Scientist: The target is the Clp protease adaptor ClpS from Phycisphaerae: MSQATQTAPETATETVVAPKPMRAGPMGPWAVIVHNDNINTFDFVIRCLREIARLEMNMAVTKTNEIHHEGASQVTHTHREHAELICERLQGRGLTVTVEPA

The starting design is a 94-residue minibinder: DEERERARREARRRMEEFLRGGRDPEALEEIAEFAARHGLLEELEEFAEELEARGLVSYALLAAIYAHAHWYYRRRGEEVDNSRLIDLLERSER

Predicted complex (target, then binder):
């Protein structure tokens, strides 16, 4: 049950600032999922995905279509902390967003 | 099959009414979604081309219409070129 002994070396984290993956990293990336709503227009969602999730226009259109027609779409995936930041920013724009392990 | 013909007549009626003087963006999106959902894709694209040619609606709304059609084309296994759609979206940001 001790996660402290199986996590990345905490001593090494304090003494080493190198970008090493955290122990949760081997569980894979985290998905940012945007859910359909009846409030946000098509072009607004596209702009949010381009500005915050950094999607290219083609992908933003594709993901927005998926949100509209299928109810939700995984718009990107990344490390947990980054996915949570993207989610918070998208939520701040009024979108309905969740983060789940991918 | 009579249900599909009924949907086609209704879609055409709403499209023609919009072309005569409709200005409500929500009505336009509802027409596009209705037509796309019922597989009236050729009618929907003709409608979008007419709206564009007459300059009746915003670039953002035109982009949404093309996006609905493109999504259904992809579901039929067809490739779509997004260049027109992207151009409309970029114009809408100005």
């Amino acid at each position: 049950m001790s996660q402290a002994t199986q996590t990345a070396p905490e001593t090494a984290t304090e003494t080493v600032v190198a970008p090493k993956p955290m122990r949760a990293g081997p569980m894979g990336p985290w998905a940012v999922i945007v859910h359909n709503d009846n409030i946000n227009t098509f072009d607004f969602v596209i702009r949010c995905l381009r500005e915050i999730a950094r999607l290219e226009m083609n992908m933003a259109v594709t993901k927005t279509n998926e949100i509209h027609h299928e109810g939700a779409s995984q718009v990107t995936h990344t490390h947990r902390e980054h996915a949570e930041l993207i989610c918070e920013r998208l939520q701040g724009r009024g979108l309905t967003v969740t983060v789940e392990p991918a | 099959d009579e249900e599909r013909e009924r949907a086609r007549r209704e879609a055409r009626r709403r499209m023609e009414e919009f072309l005569r003087g409709g200005r409500d963006p929500e009505a336009l999106e509802e027409i596009a979604e209705f037509a796309a959902r019922h597989g009236l894709l050729e009618e929907l694209e003709e409608f979008a081309e007419e709206l564009e040619a007459r300059g009746l609606v915003s670039y953002a709304l035109l982009a949404a219409i093309y996006a609905h059609a493109h999504w259904y084309y992809r579901r039929r296994g067809e490739e779509v070129d997004n260049s027109r759609l992207i151009d409309l979206l970029e114009r809408s940001e100005r």

What does the site look like?

Colleague: It is mostly helical. The target offers nonpolar F42, I46, M57 and V61 among polar and charged residues such as R50, N58, T62, N65, H68, H69 and E70, with a loop from N38 to T41. The starting binder has no reliable placement on it. All structures and outcomes here come from a prediction model, and real binding may differ.

Scientist: What happens with E33A in the binder's helix 2, N82Q in a loop and L89Y in helix 5?

Colleague: That variant comes out behind the start in the prediction. Neither design docks convincingly, so contacts cannot explain why.

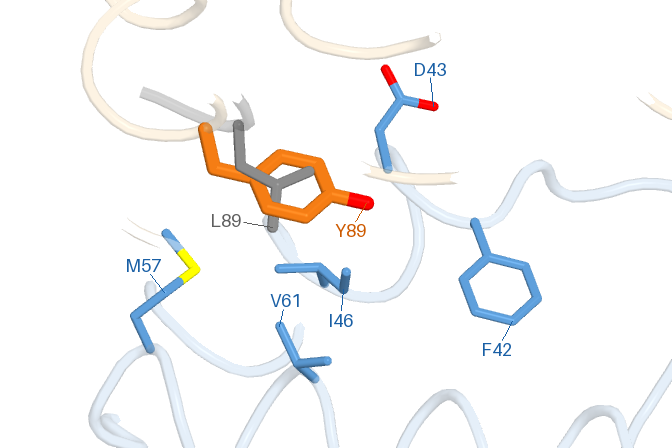
Binder substitution L89Y near target F42, I46, M57 and V61, with the old side chain gray, the new one orange and target residues blue. Each close-up shows one of several predicted models, with close polar atoms joined by dashes; the description keeps to bonds found in a majority of the models.

Scientist: And L61G, in helix 4?

Colleague: Predicted binding is essentially unchanged. Glycine removes the side chain and usually loosens a helix, but the pose is uncertain either way. The start remains the running best.

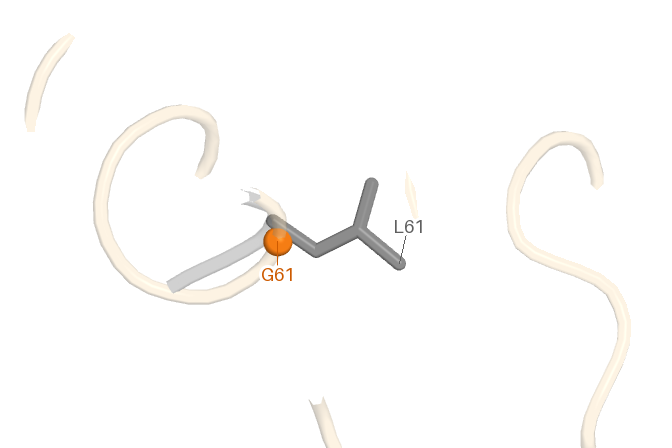
L61G, with the old binder laid onto the new pose and no target residue close enough to draw.

Scientist: What about A67M with Y72K, both in helix 4?

Colleague: They are predicted to weaken binding. One adds nonpolar bulk and the other trades a ring for a positive charge, but there is no dependable interface to interpret.

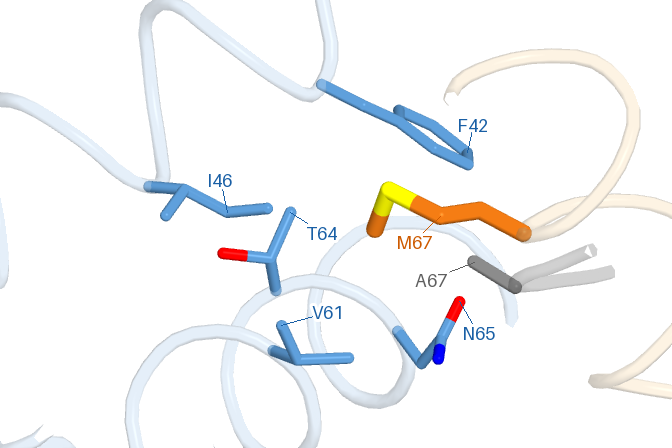
A67M near target F42, I46, V61, T64 and N65.

Scientist: How does H68F do, in that same binder helix?

Colleague: Predicted binding is reduced. The ring becomes nonpolar, and the binder still finds no settled position.

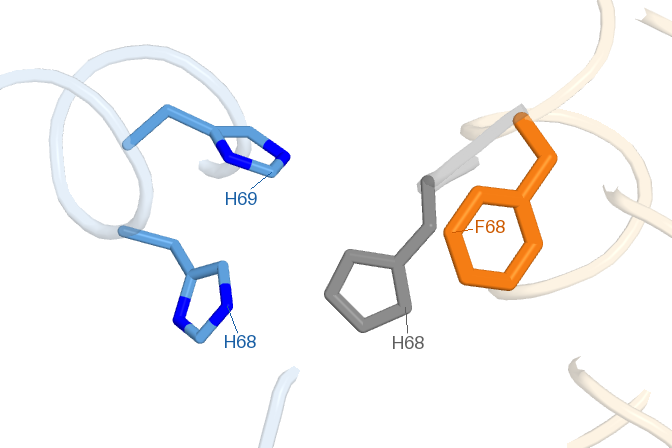
Binder H68F near the target's H68 and H69.

Scientist: Suppose the binder takes H68Q, with N82M and I86D in helix 5?

Colleague: This comes out behind in the prediction. I86D puts a charge in place of a hydrophobic group, though without a trustworthy pose the cause is unclear.

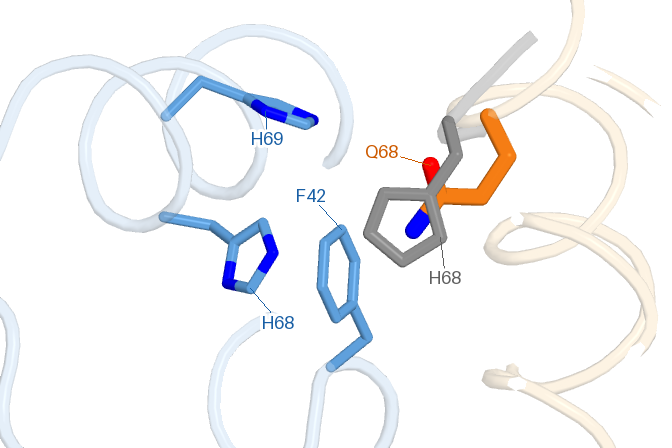
Binder H68Q near the target's F42, H68 and H69.

Scientist: What does E26R do in helix 2?

Colleague: It makes little difference to predicted binding. Reversing this charge leaves the placement unresolved.

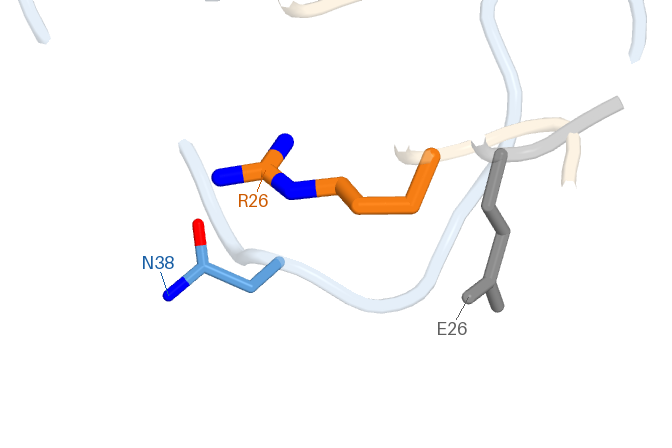
E26R near target N38.

Scientist: And E33S, R75Y and E93V, in helices 2, 4 and 5?

Colleague: Together they are predicted to weaken binding. Each removes a charge, but no reliable contacts show which matters.

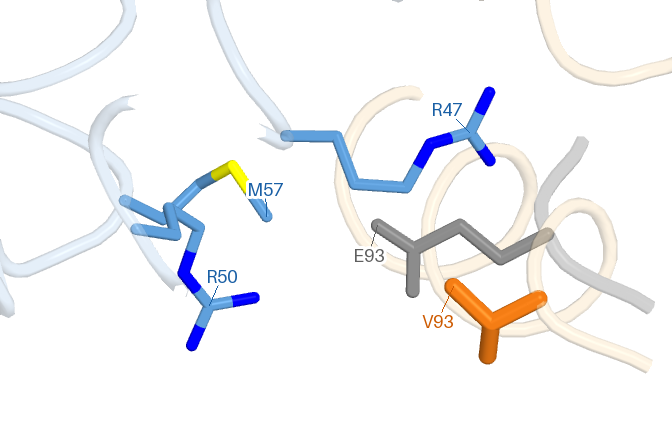
E93V near target R47, R50 and M57.

Scientist: What if R75Y comes with E33H and, in helix 4, A60Y?

Colleague: Predicted binding is reduced. These substitutions all introduce rings, and the docking stays uncertain.

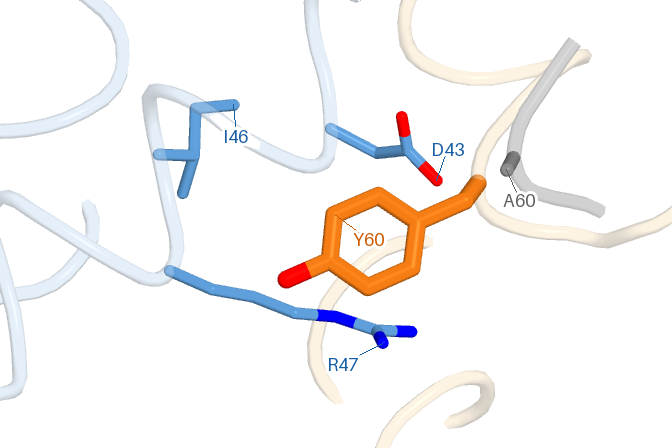
A60Y near target D43, I46 and R47.

Scientist: How about A67P, I86A and L89F?

Colleague: The variant falls behind the start in the prediction. Proline could disturb helix 4, but that is a guess from general chemistry, as no firm pose emerges.

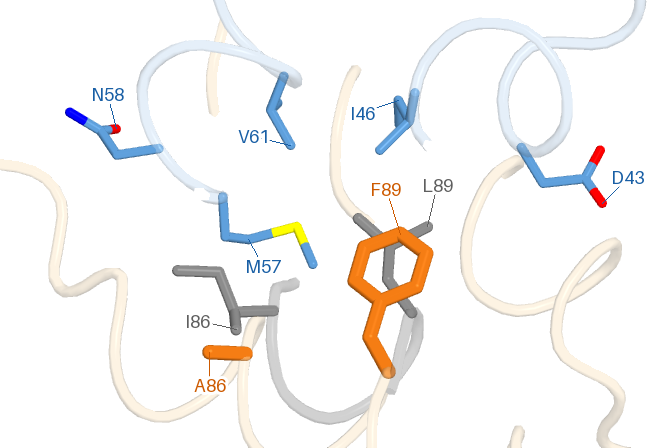
L89F and I86A near target D43, I46, M57, N58 and V61.

Scientist: What about H68L, W71Y and R74E, all in the binder's helix 4?

Colleague: Predicted binding stays about level. There is still no credible interface, and the start remains the running best.

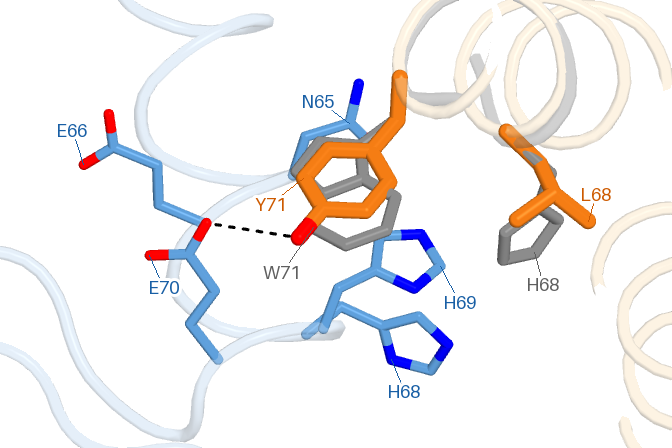
Binder W71Y and H68L near the target's N65, E66, H68, H69 and E70.

Scientist: And the binder with E26R, H68F and W71Y?

Colleague: Predicted binding is greatly improved, and this becomes the running best. A definite pose appears. Binder F68 lies against the target's F42, H68 and H69, while binder Y71 rests on N65, H69 and E70 and hydrogen-bonds to E70. R26 makes no consistent contact.

Phenylalanine plausibly suits that cluster of rings, and tyrosine offers both a flat face and a hydroxyl. Yet H68F alone comes out behind, E26R alone is neutral, and so is W71Y with other partners. The predicted gain seems to depend on the combination.

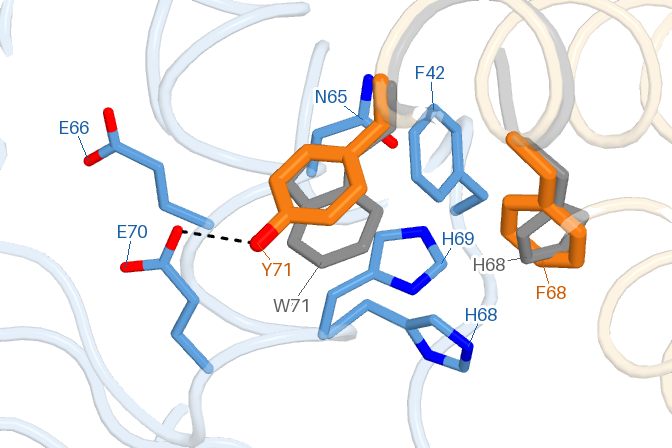
Binder W71Y and H68F near the target's F42, N65, E66, H68, H69 and E70.

Scientist: From there, what does L85E do in helix 5?

Colleague: It is predicted to strengthen binding considerably, and it is carried forward. Binder L85 sits against target V61, whereas E85 only grazes it. Meanwhile binder N82 gains contact with V61 and a hydrogen bond to target T62. Giving up the leucine may let the neighboring loop settle closer, so a nonpolar contact is not always worth keeping.

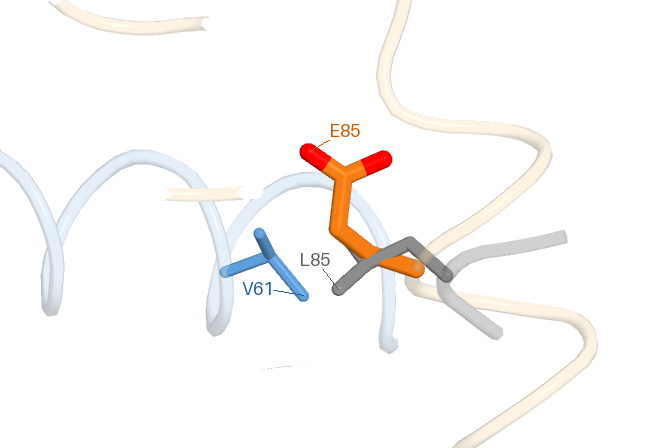
L85E near target V61.

Scientist: What about N82M with L89E?

Colleague: Predicted binding is sharply reduced, and the pose is no longer reliable. In the running best, binder N82 hydrogen-bonds to target N58 and T62 and touches V61, while binder L89 nestles against I46 and M57. Methionine cannot replace the amide's hydrogen bonds, and glutamate brings charge to a greasy patch. Either could be responsible.

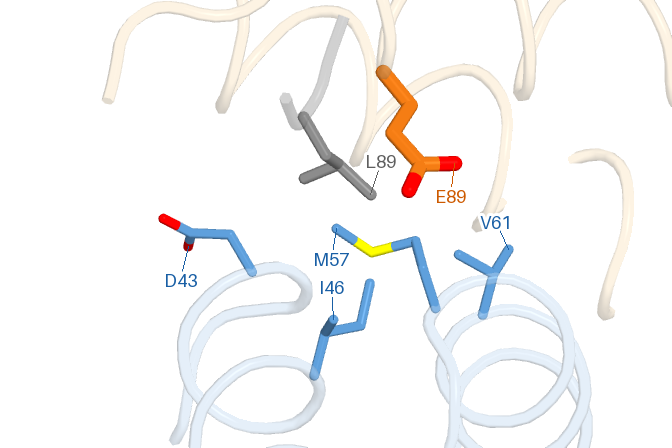
L89E near target D43, I46, M57 and V61, with the variant laid onto the earlier design's pose.

Scientist: How do E33D and L61G fare together?

Colleague: They come out ahead in the prediction, giving a new running best. Binder E33 only brushes the target's H68 and H69, but the shorter D33 lies against that H68 and hydrogen-bonds to it. Binder E29 also gains contact with target F42. Position 61 has no lasting target contact before or after. A better-placed carboxylate is a plausible reason, although E33D is never tested alone.

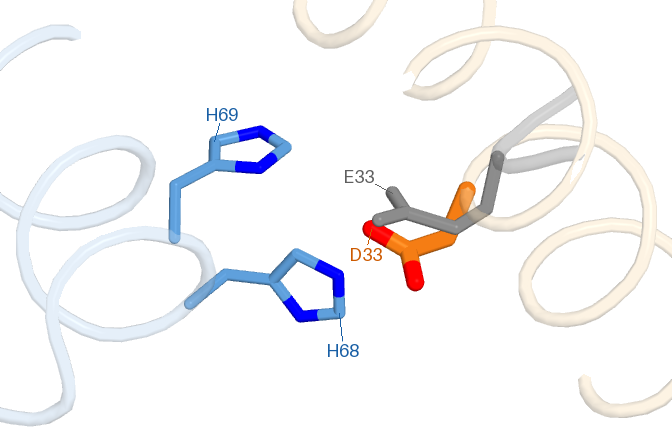
E33D near the target's H68 and H69.

Scientist: And A67I, in helix 4?

Colleague: It is predicted to weaken binding greatly. Binder A67 touches target F42, and its backbone hydrogen-bonds to N65. Isoleucine keeps F42 and reaches V61, but that hydrogen bond disappears. Binder A64 also loses F42, and Y71 loses its hold on E70, although Y72 picks up target H69. The branched side chain probably pushes the helix out of its close fit.

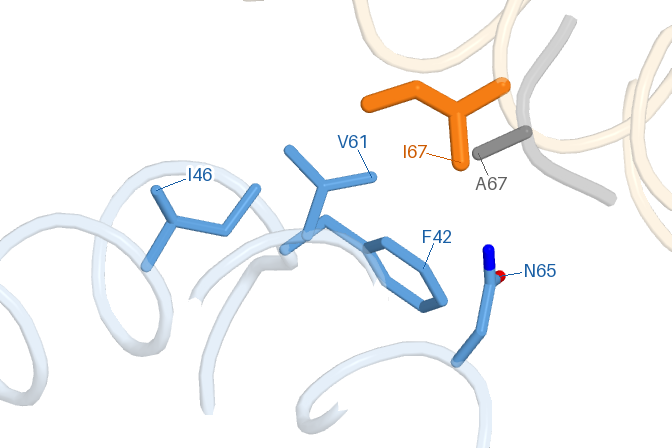
A67I near target F42, I46, V61 and N65.

Scientist: What about A64L, a turn earlier in that helix?

Colleague: Predicted binding is about the same, so the running best stands. Leucine contacts target F42 just as alanine does, while binder E29 loses its contacts with T41 and F42, including a hydrogen bond. There seems to be room for bulk here, with no net benefit.

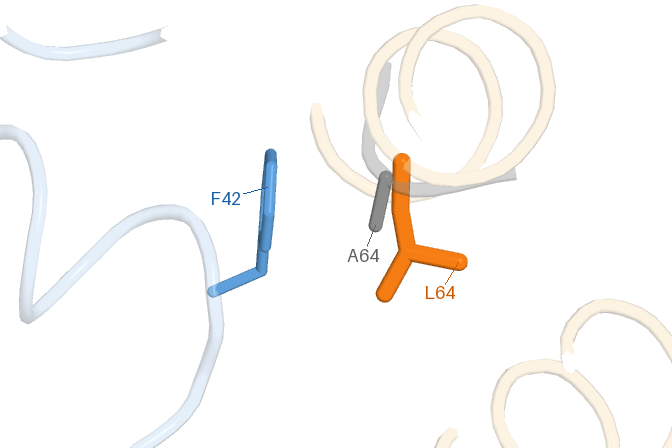
A64L near target F42.

Scientist: How does L89A with E90M do, in helix 5?

Colleague: The pair comes out behind in the prediction. Binder L89 spans target I46 and M57, whereas alanine reaches only M57. M90 leans on M57, which E90 scarcely meets, and binder E93 joins it there, but N82 loses target V61. Extra contact with M57 apparently fails to make up for what is lost, though the substitutions are not separated.

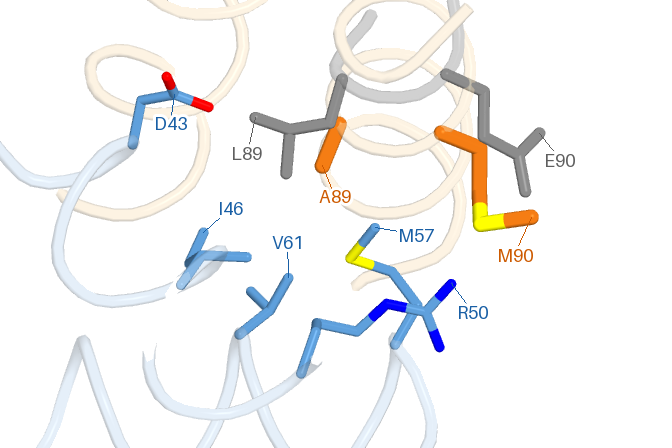
L89A and E90M near target D43, I46, R50, M57 and V61.

Scientist: And R26Q, A67M and E90I?

Colleague: Predicted binding is reduced. In the running best, binder R26 now hydrogen-bonds to the backbone of target N38 and lies along I39, while glutamine only bonds to the I39 backbone. M67 spreads across target F42, I46, V61, T64 and N65 but lacks alanine's backbone hydrogen bond. Binder Y71 loses its packing against E70 as Y72 gains H69. I90, like E90, hardly reaches M57. The pattern resembles A67I and suggests crowding at 67, though the other substitutions may contribute.

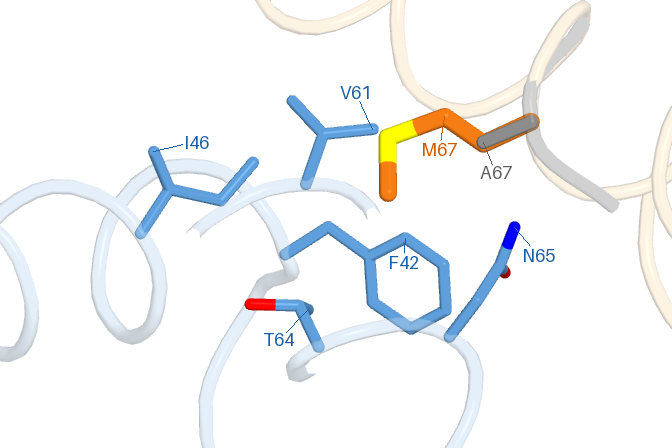
A67M near target F42, I46, V61, T64 and N65.

Scientist: What happens with E29P in helix 2 and R74L in helix 4?

Colleague: They put the variant far behind in the prediction. Binder E29 rests against target T41 and F42 and hydrogen-bonds to the F42 backbone, and proline keeps none of this. L74 loses arginine's faint contact with target N65, and binder N82 lets go of V61 and T62. Since A64L sheds the same E29 contacts at little predicted cost, their loss is probably not the whole explanation. Proline may distort the helix, or R74L may matter.

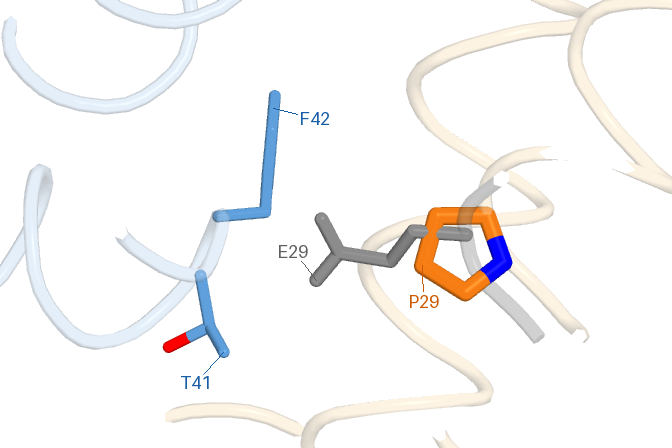
E29P near target T41 and F42.

Scientist: Which design is best overall?

Colleague: The one carrying E26R, E33D, L61G, H68F, W71Y and L85E. Its predicted binding is greatly improved over the start, and its interface is modelled with confidence.

Its sequence is: DEERERARREARRRMEEFLRGGRDPRALEEIADFAARHGLLEELEEFAEELEARGLVSYAGLAAIYAFAHYYYRRRGEEVDNSREIDLLERSER

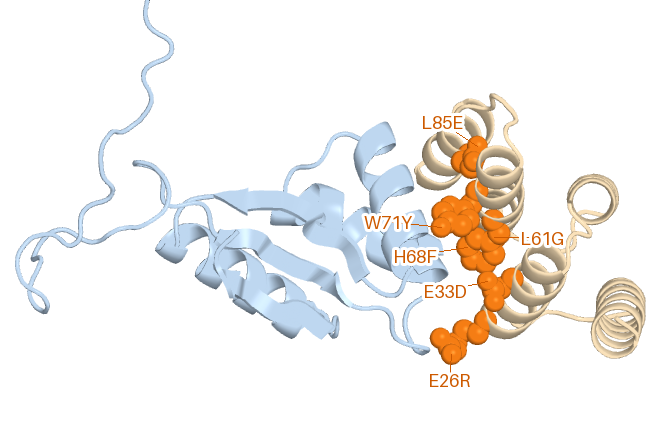
The whole final complex, with the target pale blue, the binder pale orange and side chains that differ from the start as orange spheres.

Scientist: So what does this target want from a binder?

Colleague: The predictions favor an aromatic pair on helix 4, with binder F68 against the target's F42, H68 and H69, and Y71 reaching E70. Nearby they favor alanine at 67, close to target F42 and N65, while 64 accepts alanine or leucine.

At the target's nonpolar patch, the favored design sets binder L89 against I46 and M57, and I86 against M57 and N58. Polar groups surround this core: binder N82 hydrogen-bonds to target N58 and T62, D33 to the target's H68, and R26 and E29 to the target backbone, while E93 forms a salt bridge with R50. At 85, glutamate is preferred to leucine.

The clearest thing to avoid is bulk at binder position 67. On weaker evidence, from combined substitutions, the predictions also disfavor shrinking or charging L89, removing the amide at 82, and putting proline into the contacting helices.